# Side-chain replacements in a nanobody against beta-hydroxyacyl-ACP dehydratase

The target is beta-hydroxyacyl-ACP dehydratase from Planctomycetota.

Target sequence: MRLELEIVHLDPDAGRVAATHAVRSQDAYLADHFSGFPILPGVLMLEAMVEAARRLLAQRDPSLGRHVLGRARAIKYGAMVRPGRSLEVEVALHAEPEPGVFEFRGVGTVAEPGEPEPRTAVSGRFTLRPIRQDRG

Starting nanobody, numbered sequentially: EVQLVESGGGLVQTGDSLRLSCAASGSNLGRLPVAWFRQAPGKQRELVARVALSDIKNYADFAKVRFTISRDTAKQTVYLQMSSLRPEDTAVYYCAVSWLLTYYWGQGTQVTVSS

All structures and binding outcomes here are computational predictions, and none has been measured.

## Glycine 30 to tyrosine, leucine 32 to lysine

With these CDR1 replacements, computed binding goes down from the starting nanobody, which is the initial reference. Binder Leu32 rests against target His9, whereas Lys32 brings a positive charge near target Arg16, a plausible source of repulsion. Binder Tyr30 finds no stable partner.

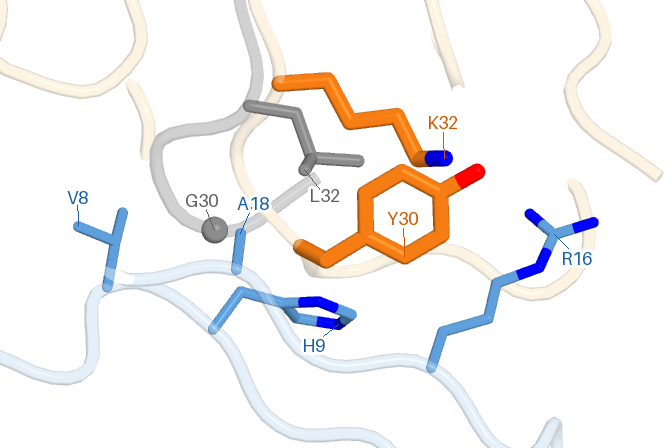
Glycine 30 to tyrosine and leucine 32 to lysine near target Val8, His9 and Arg16, with old side chains gray, new ones orange and target residues blue. Throughout, dashed lines are the polar contacts of just the one model drawn; some don't hold up in repeat predictions, and the text doesn't count them.

## Asparagine 28 to isoleucine, leucine 100 to phenylalanine

Computed binding holds level, so the reference stays. In CDR3, Phe100 keeps the leucine's backbone hydrogen bond to target Glu90 and spreads onto Val91, Ala92, Arg105 and Gly106, without evident benefit. Binder residue 28 only grazes target His9 in either form.

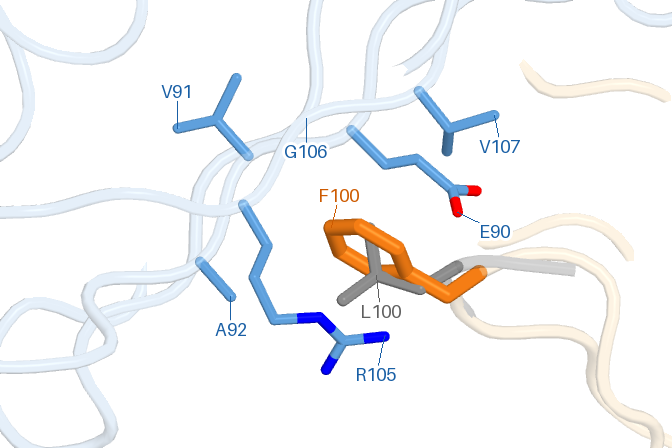
Leucine 100 to phenylalanine beside target Glu90, Ala92, Arg105 and Val107.

## Leucine 29 to tyrosine, leucine 101 to tyrosine

This candidate's computed binding goes down sharply. Binder Tyr101 retains the contact with target Val107, reaches Thr109 and hydrogen-bonds to Thr120, while residue 29 remains marginal. These contacts do not explain the drop.

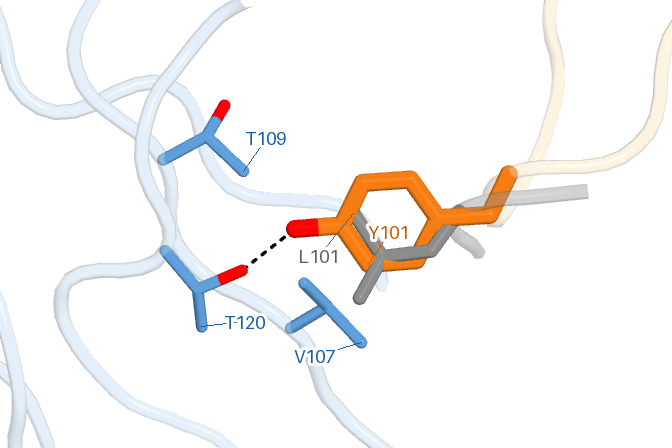
Leucine 101 to tyrosine beside target Val107, Thr109 and Thr120.

## Asparagine 58 to aspartate, leucine 100 to glycine

Computed binding goes down steeply, and no reliable complex emerges. In the reference, binder Asn58 hydrogen-bonds to the backbone of target Glu112 and Glu115. Aspartate would remove the side-chain donor and add negative charge beside this acidic loop, while glycine would give up Leu100's packing on target Val107. Either could be responsible.

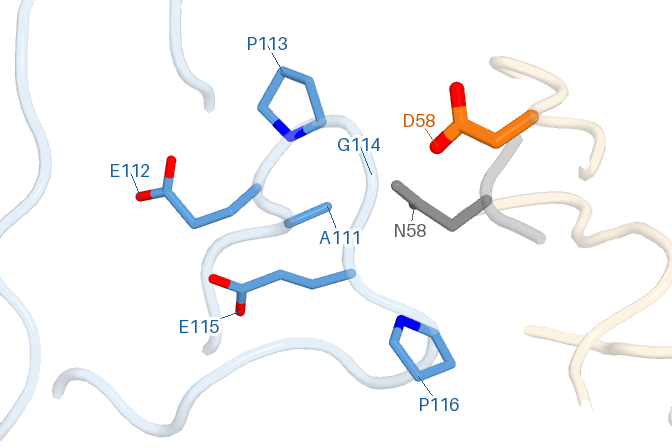
Asparagine 58 to aspartate at the target loop from Ala111 to Pro116.

## Leucine 29 to isoleucine, isoleucine 56 to valine

Computed binding goes up, making this candidate the new reference. Before and after, binder residue 29 just brushes target His9, and residue 56 brushes target Ala111. Both replacements are conservative, and the contacts offer no explanation for the gain.

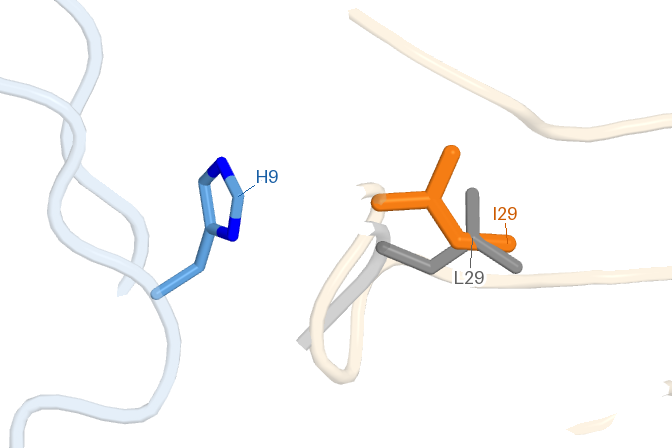
Leucine 29 to isoleucine near target His9.

## Proline 33 to valine, serine 54 to proline

The pair sends computed binding far down, leaving the docking uncertain. In the reference, binder Ser54 hydrogen-bonds to target Glu88 through both backbone and side chain. Proline has neither an amide hydrogen nor a hydroxyl, which may account for the loss. Removing binder Pro33, at the fringe of target Glu90, could also alter CDR1's shape.

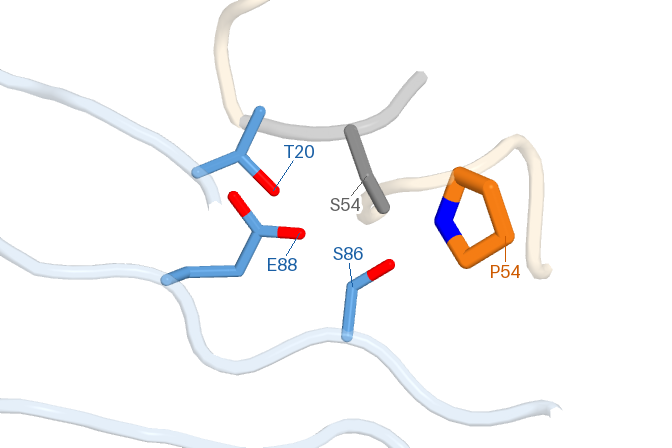
Serine 54 to proline near target Thr20, Ser86 and Glu88.

## Leucine 100 to tyrosine, tyrosine 103 to aspartate

Computed binding goes down heavily, with no dependable placement of the nanobody. Binder Tyr103 hydrogen-bonds to target Glu117 in the reference, so aspartate would probably exchange that bond for repulsion. Binder position 100 accepted phenylalanine earlier, but the effect of tyrosine's extra hydroxyl cannot be separated out.

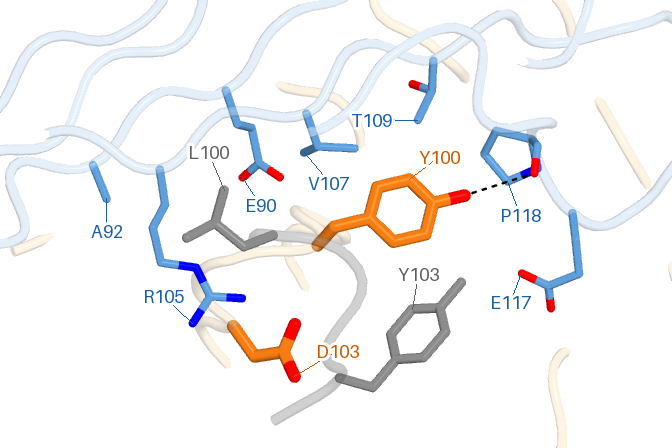
Leucine 100 to tyrosine and tyrosine 103 to aspartate, with target Glu90, Val107 and Glu117.

## Leucine 32 to serine, asparagine 58 to tyrosine

Computed binding is essentially unchanged, and neither replacement is kept. Binder Ser32 loses the contact with target His9, and Tyr58 trades hydrogen bonds for packing along target Gly114 to Pro116. New interactions may compensate: binder Asn28 hydrogen-bonds to target His9, and binder Arg50 forms a salt bridge with target Glu117.

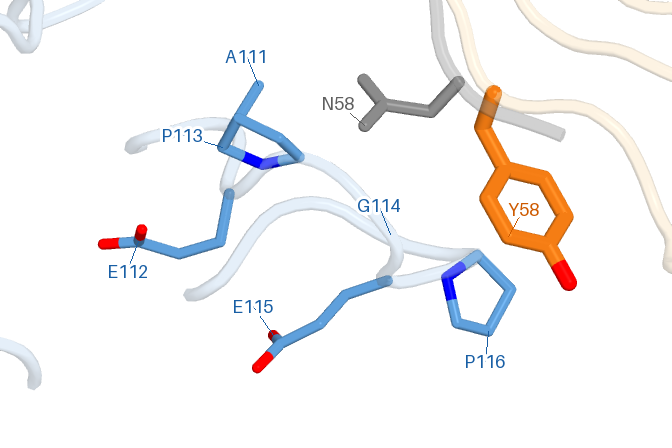
Asparagine 58 to tyrosine beside target Gly114, Glu115 and Pro116.

## Arginine 50 to phenylalanine, alanine 52 to lysine

Here computed binding goes down by a wide margin. Binder Phe50 still lies against target Pro118, and Lys52 reaches target Glu88 and Ala111 without forming a salt bridge. Losing the arginine beside an acidic loop may matter, as may the disappearance of binder Arg31's salt bridge to target Glu6.

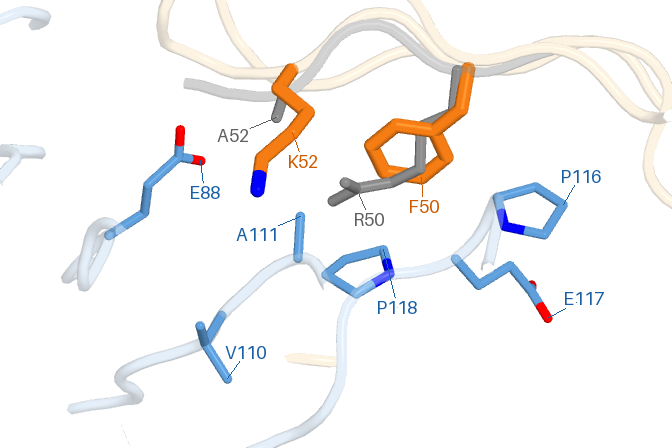
Alanine 52 to lysine and arginine 50 to phenylalanine among target Glu88, Ala111 and Pro118.

## Alanine 52 to tyrosine, tyrosine 59 to serine

Computed binding stays about even, and the reference stands. Unlike the small alanine, binder Tyr52 lies across target Glu88, Ala111 and Pro118 and hydrogen-bonds to the Pro116 backbone, so a large residue can fit here. Binder Ser59 gives up only a faint contact with target Pro116.

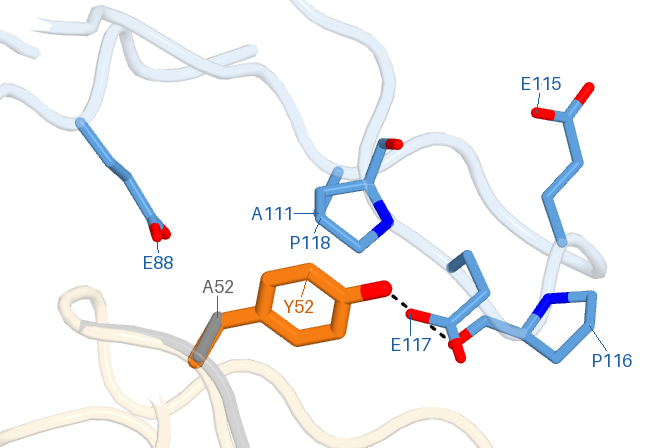
Alanine 52 to tyrosine among target Glu88, Ala111, Pro116 and Pro118.

## Arginine 50 to asparagine, serine 98 to glutamine

For this candidate, computed binding goes down. Binder Asn50 hydrogen-bonds to the target Pro116 backbone instead of packing against Pro118, and Gln98 remains peripheral. Binder Leu53 also loses its backbone bond to target Glu88. Both candidates lacking Arg50 decline, suggesting that its positive charge suits this region.

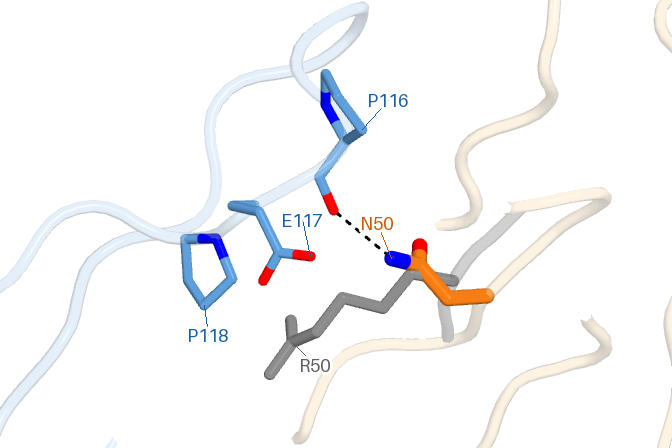
Arginine 50 to asparagine beside target Pro116, Glu117 and Pro118.

## Arginine 31 to serine, tryptophan 99 to phenylalanine

Computed binding hardly moves, so the reference is retained. Binder Ser31 swaps the salt bridge with target Glu6 and packing on Val8 for a hydrogen bond to His9. Binder Phe99 loses target Val91 but still covers Arg16, Glu90 and Ala92, so a smaller aromatic ring seems sufficient.

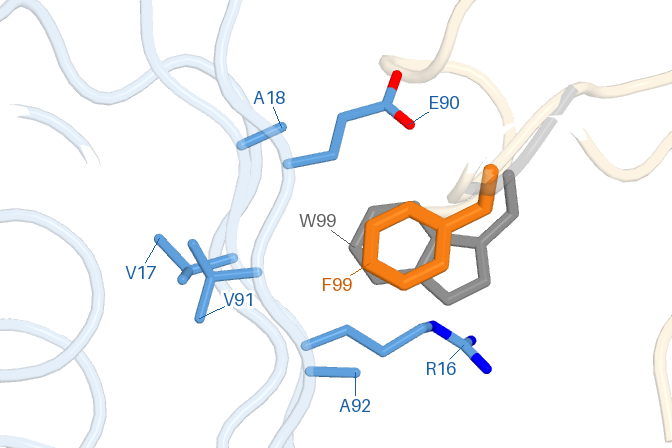
Tryptophan 99 to phenylalanine beside target Arg16, Glu90 and Ala92.

## Glycine 30 to threonine, arginine 31 to isoleucine

The candidate matches the reference in computed binding and is not adopted. Binder Ile31 lies against target Val8 and His9, while Thr30 makes no lasting contact. Arginine's salt bridge to target Glu6 again appears dispensable.

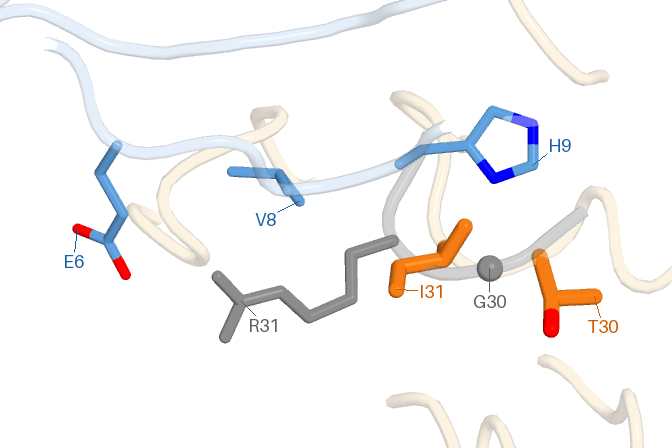
Arginine 31 to isoleucine and glycine 30 to threonine near target Glu6, Val8 and His9.

## Glycine 30 to histidine, alanine 52 to serine

Computed binding goes up, and this candidate becomes the reference. Binder Ser52 adds a hydrogen bond to target Glu88, which alanine only skirted. Binder Leu53 extends onto target Ala19 and Thr20, and binder Asn28 bonds to target His9, although the salt bridge to Glu6 is lost. The serine hydroxyl is a plausible source of the gain, but an indirect effect of His30, which has no consistent target contact, is possible.

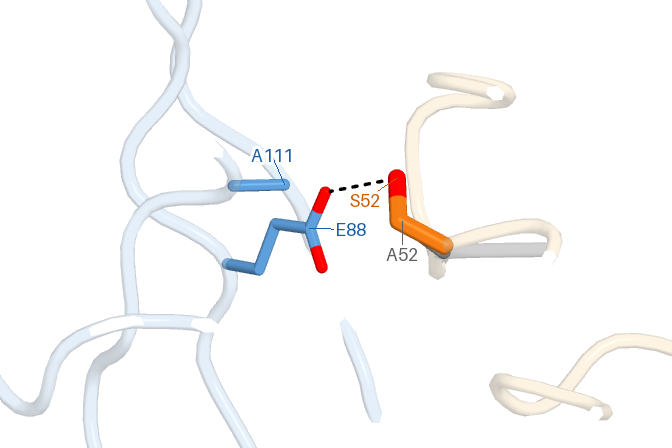
Alanine 52 to serine near target Glu88 and Ala111.

## Serine 52 to aspartate, asparagine 58 to serine

Together these replacements take computed binding far down. Binder Asp52 puts a negative charge where serine bonded to target Glu88, and binder Leu53 and Ser54 lose their backbone bonds to that glutamate, consistent with repulsion. Binder Ser58 bonds to the target Pro116 backbone instead of Glu112, Gly114 and Glu115, which may also contribute.

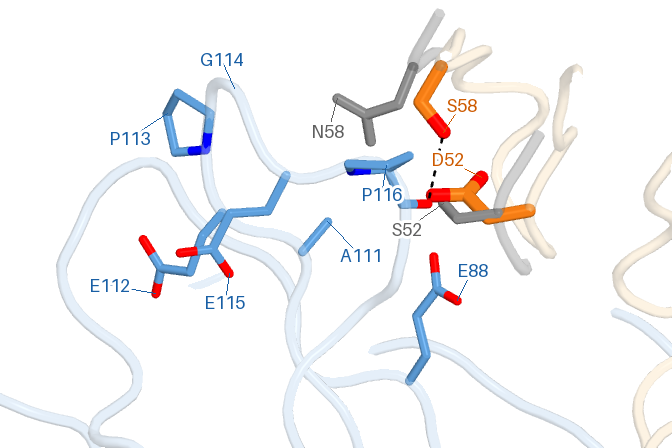
Asparagine 58 to serine and serine 52 to aspartate, with target Glu88 and the Ala111 to Pro116 loop.

## Serine 52 to leucine, leucine 100 to isoleucine

Computed binding goes down greatly, and the model yields no trustworthy arrangement. Binder Leu52 cannot supply serine's hydrogen bond to target Glu88. Isoleucine branches closer to the backbone than leucine and might disturb binder residue 100's bond to target Glu90. Their separate effects remain unresolved.

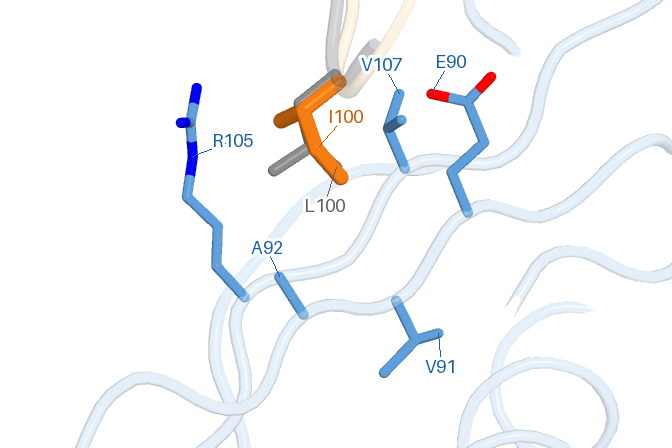
Leucine 100 to isoleucine beside target Glu90, Arg105 and Val107.

## Final design

The best design carries leucine 29 to isoleucine, glycine 30 to histidine, alanine 52 to serine and isoleucine 56 to valine. Its computed binding is far above that of the starting nanobody, and its interface is predicted with confidence.

Final sequence: EVQLVESGGGLVQTGDSLRLSCAASGSNIHRLPVAWFRQAPGKQRELVARVSLSDVKNYADFAKVRFTISRDTAKQTVYLQMSSLRPEDTAVYYCAVSWLLTYYWGQGTQVTVSS

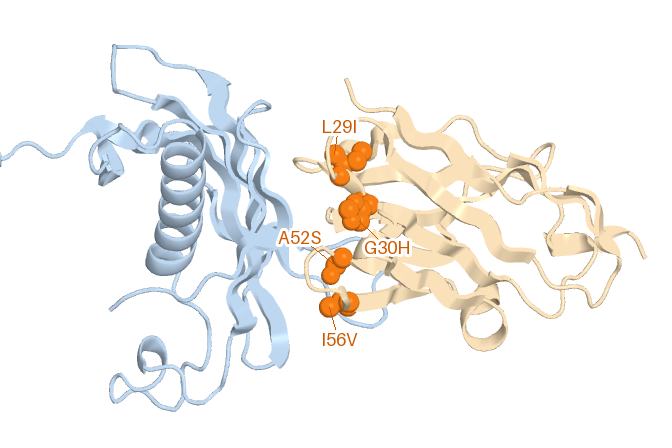
The final complex, with the target pale blue, the binder pale orange and side chains that differ from the start as orange spheres.

## What the target favors

The predictions favor hydrogen-bond donors around target Glu88, supplied by binder Ser52 and Ser54, with Leu53 packing against target Val8 and Ala18 to Thr20. On the neighboring strands, they favor an aromatic residue at binder position 99, leucine or phenylalanine at 100, and leucine at 101 against target Val107.

Along the acidic target loop from Glu112 to Pro118, they favor binder Arg50, asparagine or tyrosine at 58, and Tyr103. Binder position 31 is permissive, accepting arginine, serine or isoleucine.

The predictions argue against aspartate at binder positions 52, 58 and 103, lysine at 32 near target Arg16, and proline at 54. Extra contacts alone do not ensure higher computed binding. Because every candidate pairs two replacements, these preferences for individual positions remain inferences.